Large ribosomal subunit protein uL29 from bacteria presents a binder with a helical surface that is crowded with arginine. Long, positively charged side chains alternate with small or greasy ones, so a partner has to offer acids and hydrogen-bonding groups to the first and close-fitting nonpolar side chains to the second, all within a small area. The binder here is a nanobody, which must do this mostly with its three CDR loops. Everything below, structures and binding effects alike, is inferred by computation; nothing has been measured.

Target, uL29: MKYADIREMTEEELARAIDENRRESLNLRLQAQTGQLENSARIRILRRDLARLLTEKETRARRKPVQEAAQ

Starting nanobody: QVKLEESGGGLVQAGGSLRLSCAASGSVSGGIMYGWFRQAPGKEREFVADILAVGGITYYADSVKGRFTIYRDNYKNTVYLQMNSLKPEDTAVYYCNADDRDSDYDYWGQGTQVTVSS

Folding the sequences together gives this model.
């Protein structure tokens, strides 16, 4: 996942991507415990993706310390 | 640009401890994840530990869990690997690794030798 694509996400998309990353990471960890994991490189790819997602989330928090409640 | 310089390697007896350091130069935006890998003679380089720059989430290889701890000093841009209860099979050259935010390239240090005698 490239950082340029993450930068274009809405806040909802960003939160969903973080949650999906967590779920896939857990699934791969369970597969590793049962001997079914075929692509251990995928685990570290997900870590890099998570690092980028969290970096963007932190960056937005610094630019916008108070969320608008307007609808 | 991120530059990585490892230090802290050496010779230690089994059961002993060492702390490796990796000094990263460059902006915080240049490194989103830091890690340690190791390579023993005649073997492939293997993962040891990762730490995320944001959130501080850590990951370990099964072979080092409970014995090794990765952590950062945010003020010094330095990543550490505390290695306890060292075993002869931990003997290897240890490499620091950093992943960049914007590119697919990662960065490697030159390595530091750790030798654990029985």
């Amino acid at each position: 996942m490239k950082y340029a694509d993450i930068r274009e996400m809405t806040e909802e998309e960003l939160a969903r991507a973080i949650d999906e990353n967590r779920r896939e990471s857990l699934n791969l960890r369970l597969q590793a415990q049962t001997g079914q994991l075929e692509n251990s490189a995928r685990i570290r790819i997900l870590r890099r993706d998570l690092a980028r997602l969290l970096t963007e989330k932190e960056t937005r928090a610094r630019r916008k310390p108070v969320q608008e409640a307007a609808q | 640009q991120v530059k990585l310089e490892e230090s802290g390697g050496g010779l230690v007896q089994a059961g002993g401890s060492l702390r490796l350091s990796c000094a990263a130069s460059g902006s915080v935006s240049g490194g989103i994840m830091y890690g340690w890998f190791r390579q023993a003679p005649g073997k492939e380089r293997e993962f040891v530990a990762d730490i995320l720059a944001v959130g501080g989430i850590t990951y370990y290889a099964d072979s080092v869990k409970g014995r090794f701890t990765i952590y950062r000093d945010n003020y010094k841009n330095t990543v550490y690997l505390q290695m306890n209860s060292l075993k002869p099979e931990d003997t290897a050259v240890y490499y620091c690794n950093a992943d960049d935010r914007d590119s697919d390239y990662d960065y490697w240090g030159q390595g530091t030798q750790v030798t654990v005698s029985s």

Residues are numbered sequentially along each chain. In the starting model, the nanobody meets target helix residues from Y3 and R7 through R44 to E58. In CDR2, binder D50 forms salt bridges with target R44 and R47, while L52 and V54 cover L50, A51, L54, T55 and E58. In CDR1, I32 lies on A51, R52 and T55, and M33 on R47 and R48. In CDR3, N97 and D99 engage R44, with D99 also bridging R48, and R101 rests on Y3. Each trial applies its changes to the parent sequence, meaning the best version so far.

Trial 1 is D50R/V54M/R101M. In silico, D50R/V54M/R101M should lower affinity for the target, and by a wide margin. The parent's D50 pairs with target R44 and R47, V54 covers L54, T55 and E58, and R101 sits on Y3. With the changes, the model no longer places these residues reliably. A likely contributor is D50R, which sets a positive charge where the target is already positive. The parent sequence stands.

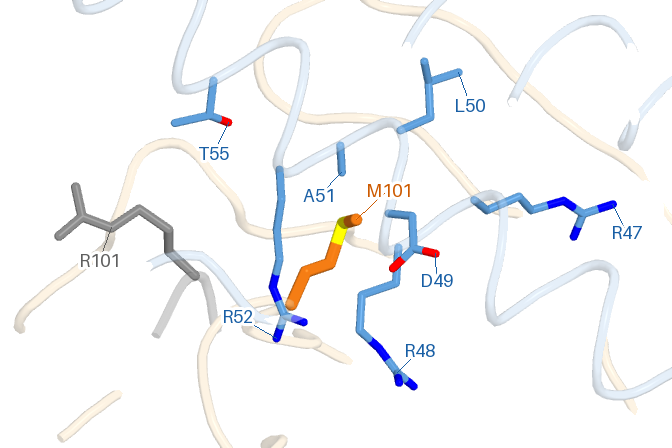
Close-up of R101M near target residues R48, A51, R52 and T55, laid onto the earlier design's pose, with the old side chain gray, the new one orange and the target blue. Each close-up shows one of several predicted models, with close polar atoms joined by dashes; only those that persist from model to model count as bonds in the text.

Trial 2 is D50L/L52A/S103V. For binding to the target, D50L/L52A/S103V is predicted to be very harmful. D50 again loses its acid, L52 is cut back from a side chain that covers target L50 and A51, and S103 had offered a backbone hydrogen bond to R52. No dependable arrangement emerges for the new residues. Leucine cannot answer the charge of R44 and R47, which probably matters, though the three changes are not separated. The parent sequence is kept.

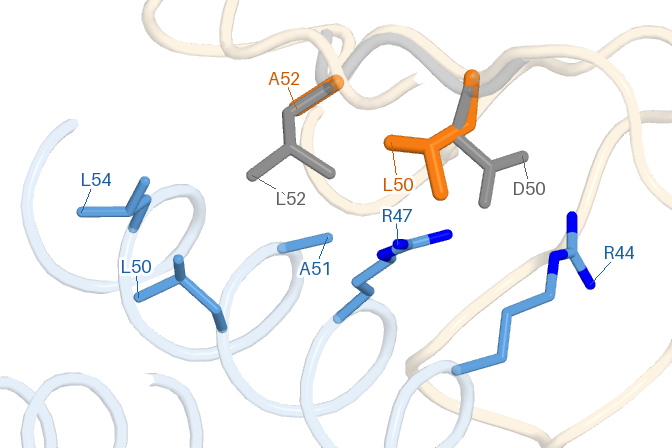
Close-up of D50L and L52A near target residues R44, R47, L50, A51 and L54, laid onto the earlier design's pose.

Trial 3 is D50S/D99N/R101W. Predicted binding verdict, D50S/D99N/R101W in the binder: much worsened. In the parent, D50 and D99 form salt bridges with target R44, R47 and R48, and R101 packs against Y3. Both acids become neutral here, and the model loses its grip on where the new side chains go. Less negative charge facing the arginines is a reasonable partial explanation. Nothing is carried forward.

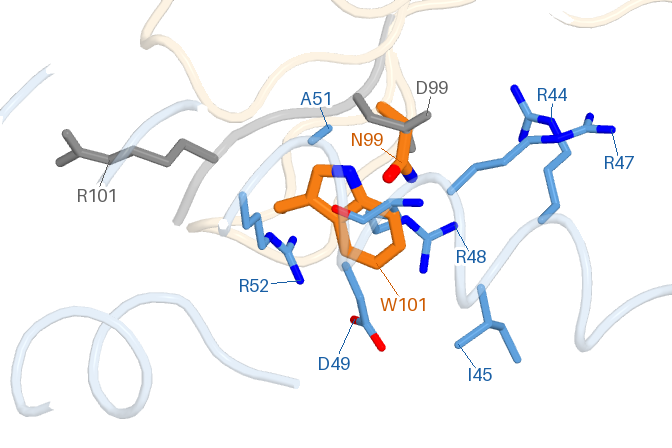
Close-up of D99N and R101W near target residues R44, R47, R48, A51 and R52, laid onto the earlier design's pose.

Trial 4 is A53V/D99S/Y105D. The A53V/D99S/Y105D variant's affinity for the target is estimated to be higher than that of the parent sequence. Neither residue 53 nor residue 105 touches the target steadily, before or after. S99 gives up the salt bridges of D99 and keeps only a marginal contact with R48, but neighboring D106 now bridges both R44 and R48. The acid's role seems to pass from one CDR3 position to another, which may offset the loss; which change deserves credit is unknown. All three enter the parent sequence.

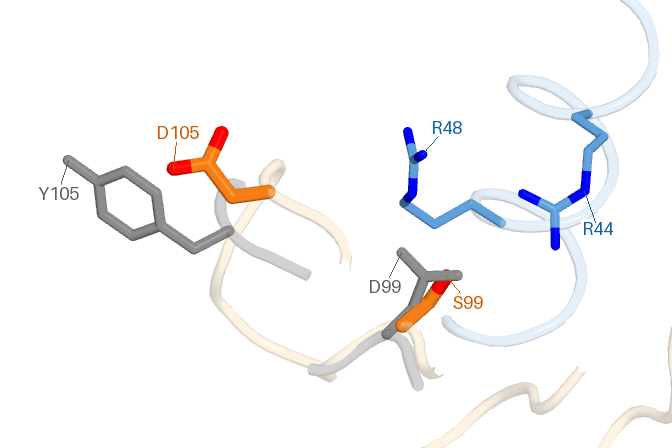
Close-up of D99S and Y105D near target residues R44 and R48.

Trial 5 is G31V/I32V/D100P. Model output for G31V/I32V/D100P: improved predicted binding to the target. V31 has no steady contact, like the glycine before it. V32 still packs on target A51 and T55 but lets go of R52, while P100 forms a backbone hydrogen bond to R52 where D100 had only a marginal contact. Proline's rigidity might help hold the loop, but the trial cannot show which change matters. These three also join the parent sequence.

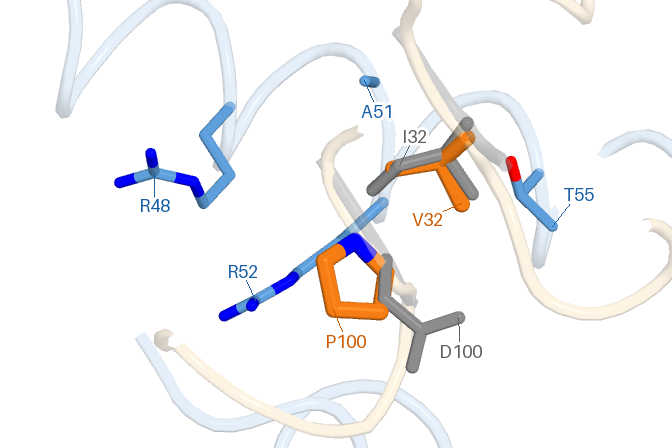
Close-up of I32V and D100P near target residues R48, A51, R52 and T55.

Trial 6 is Y59F/N97D/R101Y. Judged against the parent sequence, the Y59F/N97D/R101Y variant's predicted hold on the target is far looser. On paper its contacts look richer. F59 stays on target R47, D97 turns a hydrogen bond with R44 into a salt bridge, and Y101 adds R7, R52 and T55 to its packing on Y3, plus a hydrogen bond to E56. P100 loses its backbone bond to R52. The contacts do not account for so large a drop, and the parent sequence is unchanged.

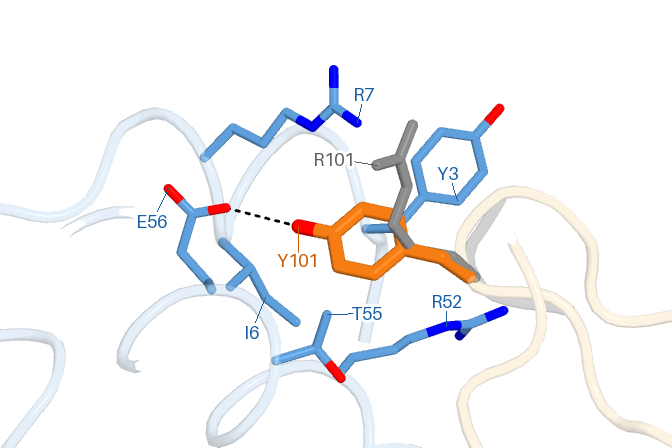
Close-up of R101Y near target residues Y3, R7, R52, T55 and E56.

Trial 7 is D50Y/V54G/Y59N. In silico, D50Y/V54G/Y59N should sharply lower affinity for the target. D50 and Y59 both meet target R47 in the parent, D50 also bridges R44, and V54 covers L54, T55 and E58. The model finds no trustworthy position for any of the replacements. Tyrosine lacks the acid's charge and glycine has no side chain to cover L54, so losses at both places are plausible. The changes are dropped.

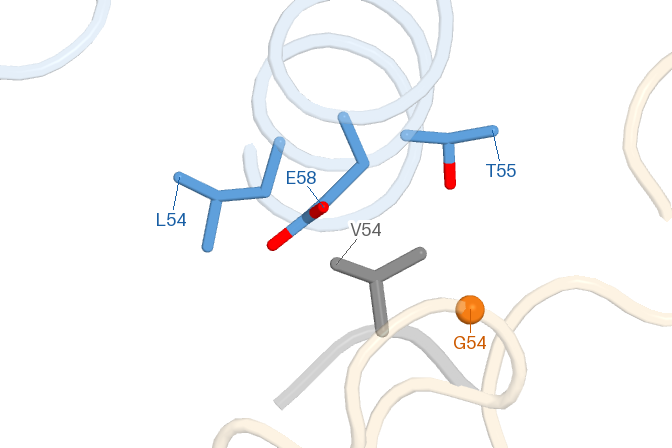
Close-up of V54G near target residues L54, T55 and E58.

Trial 8 is V32M/L52V/R101T. For binding to the target, V32M/L52V/R101T is predicted to be inconsequential. M32 shifts its packing to R48, A51 and R52. V52 keeps A51 but leaves L50, and T101 holds both its packing on Y3 and its backbone bond to R52. V54 loses T55, and P100 loses its bond to R52. The gains and losses may roughly cancel. With no clear advantage, the parent sequence stays.

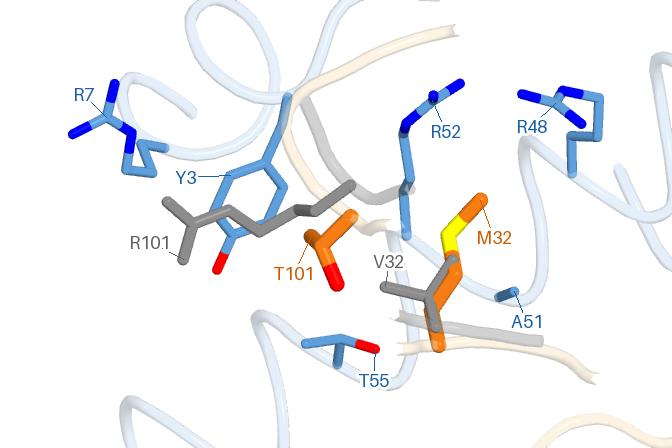
Close-up of V32M and R101T near target residues Y3, R48, A51, R52 and T55.

Trial 9 is L52I/N97I/D104R. Predicted binding verdict, L52I/N97I/D104R in the binder: steady. I52 keeps target L50 and A51 and adds R47. I97 gives up the hydrogen bond to R44 for a marginal contact, and R104 replaces a salt bridge with R52 by a position near K2, another positive charge. That so little changes suggests neither polar contact is indispensable in this setting, though I52 may be compensating. The parent sequence is retained.

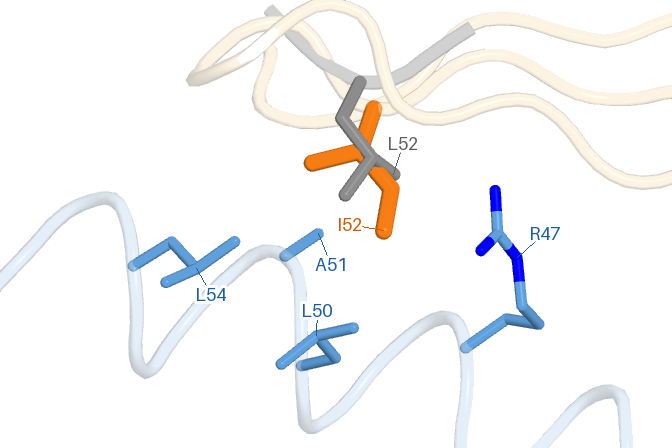
Close-up of L52I near target residues R47, L50, A51 and L54.

Trial 10 is V32D/D50L/D104W. The V32D/D50L/D104W variant's affinity for the target is estimated to be much lower than that of the parent sequence. V32 packs on target A51 and T55, D50 bridges R44 and R47, and D104 bridges R52. None of the replacements settles into a believable pose. Two acids facing arginines disappear, and a charged group lands where a nonpolar one had packed, so a mismatch of polarity is likely. The parent sequence holds.

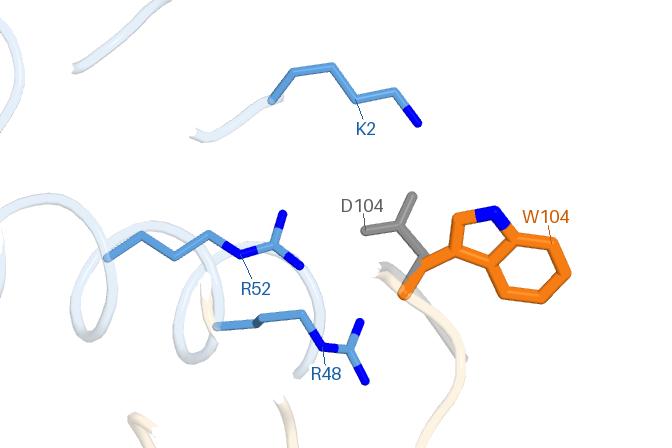
Close-up of D104W near target residues K2, R48 and R52, laid onto the earlier design's pose.

Trial 11 is V32I/R101V/D106E. Model output for V32I/R101V/D106E: essentially unaltered predicted binding to the target. I32 recovers packing on R52 alongside A51 and T55. V101 keeps Y3 and the backbone bond to R52, and E106 keeps both salt bridges, to R44 and R48. Only P100's backbone bond to R52 goes. Each replacement resembles the old residue in the feature that touches the target, which fits the flat result. None is adopted.

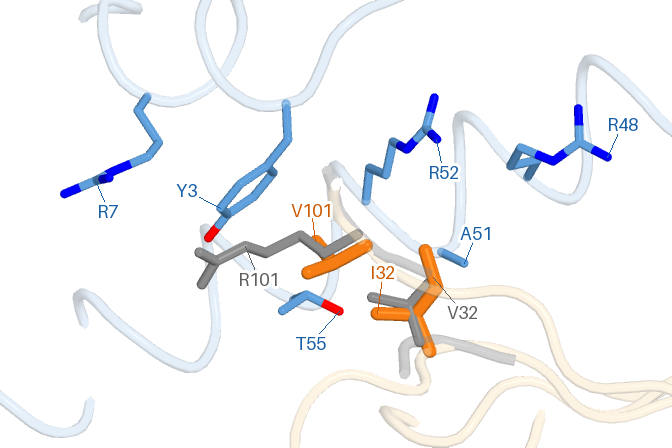
Close-up of V32I and R101V near target residues Y3, R48, A51, R52 and T55.

Trial 12 is I57F/D102P/D104S. Judged against the parent sequence, the I57F/D102P/D104S variant's predicted hold on the target is much looser. F57 packs on L54 and gains a backbone bond to R47, and P102 gains one to R52. Against that, S104 loses its salt bridge to R52, S103 loses its backbone bond there, and D106 no longer bridges R44. The weakened pairing of acids with arginines may contribute. The parent sequence remains.

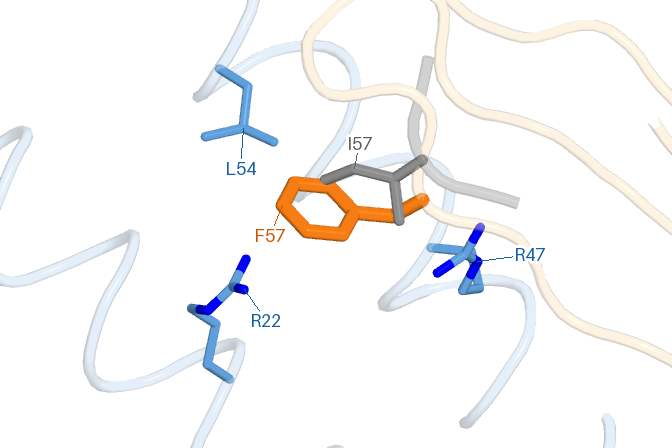
Close-up of I57F near target residues R22, R47 and L54.

Trial 13 is P100W/R101D/D106W. In silico, P100W/R101D/D106W should greatly lower affinity for the target. P100 and R101 both give backbone hydrogen bonds to target R52, R101 also packs on Y3, and D106 bridges R44 and R48. The new loop has no reliable pose. Tryptophan at 106 cannot replace the acid's charge, which is a probable part of the problem. The changes are set aside.

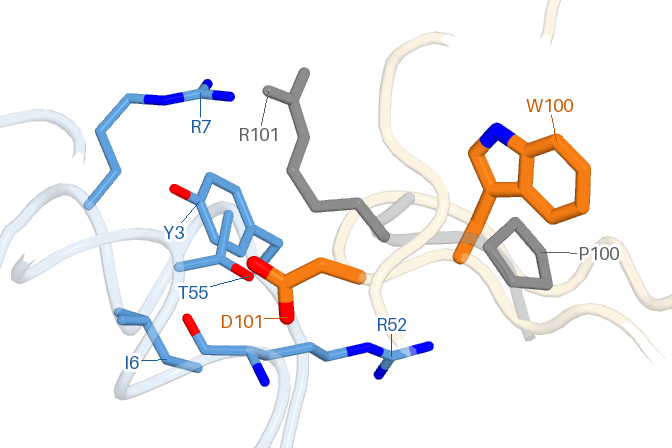
Close-up of P100W and R101D near target residues Y3, R7, R52 and T55, laid onto the earlier design's pose.

Trial 14 is M33F/V54L/I57P. For binding to the target, M33F/V54L/I57P is predicted to be severely harmful. F33 swaps R47 for A51 while staying on R48, L54 of the binder loses the target's own L54 but keeps T55 and E58, and P57 gains a backbone bond to R47. S99 even adds a hydrogen bond to R48. These modest shifts do not explain the size of the fall. The parent sequence is untouched.

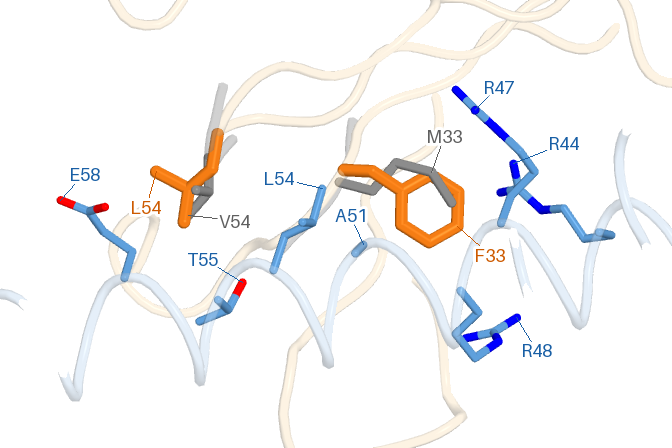
Close-up of M33F and V54L near target residues R47, R48, A51, L54, T55 and E58.

Trial 15 is M33F/S99E/D102R. Predicted binding verdict, M33F/S99E/D102R in the binder: greatly worsened. M33 packs on target R47 and R48, S99 only grazes R44 and R48, and D102 lies at the edge of Y3 and R7. The model cannot fix the replacements in place. E99 might have been expected to suit the arginines, but D102R brings a positive charge toward R7, a possible source of repulsion. The parent sequence stays as it is.

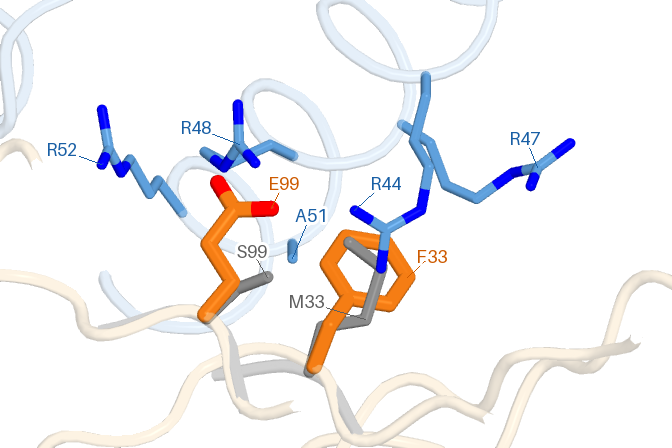
Close-up of M33F and S99E near target residues R44, R47, R48, A51 and R52, laid onto the earlier design's pose.

Trial 16 is I57T/R101Y/S103R. The I57T/R101Y/S103R variant's affinity for the target is estimated to be lower than that of the parent sequence. T57 loses a marginal contact with L54. Y101 packs on Y3, R7 and R52 and hydrogen-bonds to E56, while R103 makes backbone bonds to R48 and R52. The added contacts do not translate into a better prediction; extra positive charge at 103, near those arginines, may count against it. No change is kept.

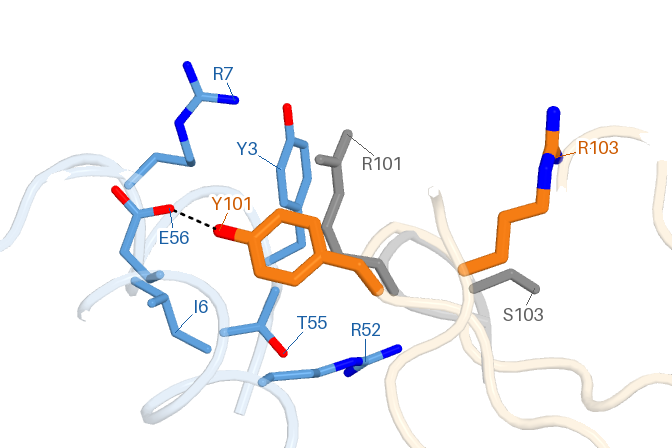
Close-up of R101Y and S103R near target residues Y3, R7, R52, T55 and E56.

Trial 17 is S99G/D102T/S103I. Model output for S99G/D102T/S103I: impaired predicted binding to the target. T102 packs on Y3, I103 keeps the backbone bond to R52, and R101 gains a salt bridge with E56. Yet F37 loses its packing on R44, and D106 loses its salt bridge to the same arginine. Weaker engagement of R44 is a plausible reason. The parent sequence is preserved.

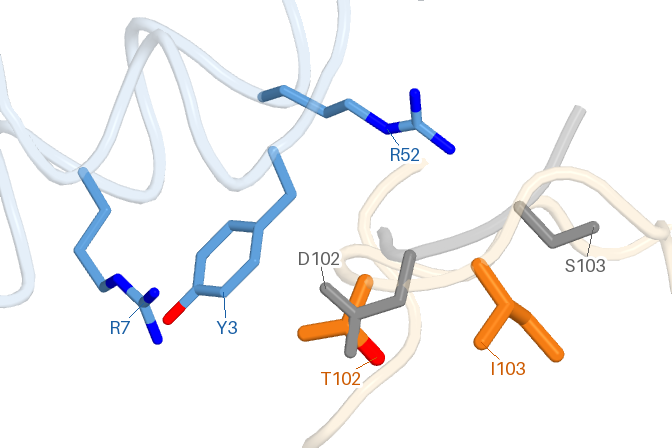
Close-up of D102T and S103I near target residues Y3, R7 and R52.

Trial 18 is V28T/R101P/D102Y. Judged against the parent sequence, the V28T/R101P/D102Y variant's predicted hold on the target is very much looser. Residue 28 touches nothing steadily in either version. P101 keeps the backbone bond to R52 but loses the packing on Y3, which Y102 takes up instead. Moving that contact to the next residue evidently does not rescue the design, though the contacts alone leave the size of the loss unexplained. The parent sequence is not replaced.

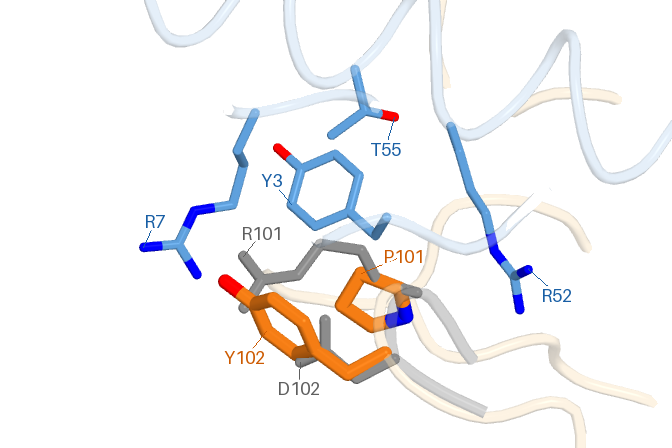
Close-up of R101P and D102Y near target residues Y3, R7, R52 and T55.

The best design is therefore the one reached in trial 5, carrying G31V/I32V/A53V/D99S/D100P/Y105D. It is predicted to bind far better than the starting nanobody, with a confidently modeled interface.

Best nanobody: QVKLEESGGGLVQAGGSLRLSCAASGSVSGVVMYGWFRQAPGKEREFVADILVVGGITYYADSVKGRFTIYRDNYKNTVYLQMNSLKPEDTAVYYCNASPRDSDDDYWGQGTQVTVSS

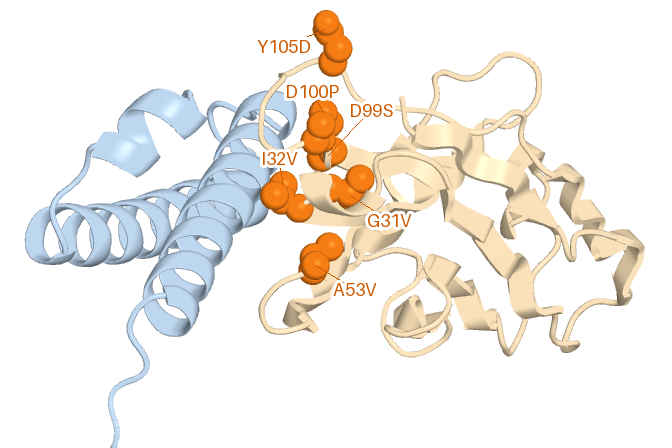
The whole final complex, with the target pale blue, the binder pale orange and the side chains that differ from the start shown as orange spheres.

What the predictions favor, above all, is negative charge facing the target's arginines. D50 sits between R44 and R47, and all five trials that replace it, with arginine, leucine, serine or tyrosine, fall sharply, though always with other changes alongside. Position 106 also wants an acid: glutamate is tolerated, while tryptophan appears in a failing set. Not every acid is equally important, since D99 is replaced in an improved design and D104R sits in a neutral one.

Between the arginines, the target wants nonpolar side chains of moderate size. Position 32 accepts valine, isoleucine or methionine, and position 52 accepts leucine, isoleucine or valine; aspartate at 32 and alanine at 52 occur only in sets that do badly. V54 is best left alone, because methionine, glycine and leucine all appear in losing combinations, as does phenylalanine at 33 in both its trials.

In CDR3, residue 101 needs to keep its packing on Y3 and its backbone bond to R52, which threonine and valine manage without arginine's charge. Tyrosine there makes more contacts, yet both of its trials lose. Changes at 57, 102 and 103 also come only with losses, though never in isolation. The things to avoid are positive or neutral residues in place of D50, charge in the nonpolar patch, and the assumption that a longer list of contacts means tighter predicted binding.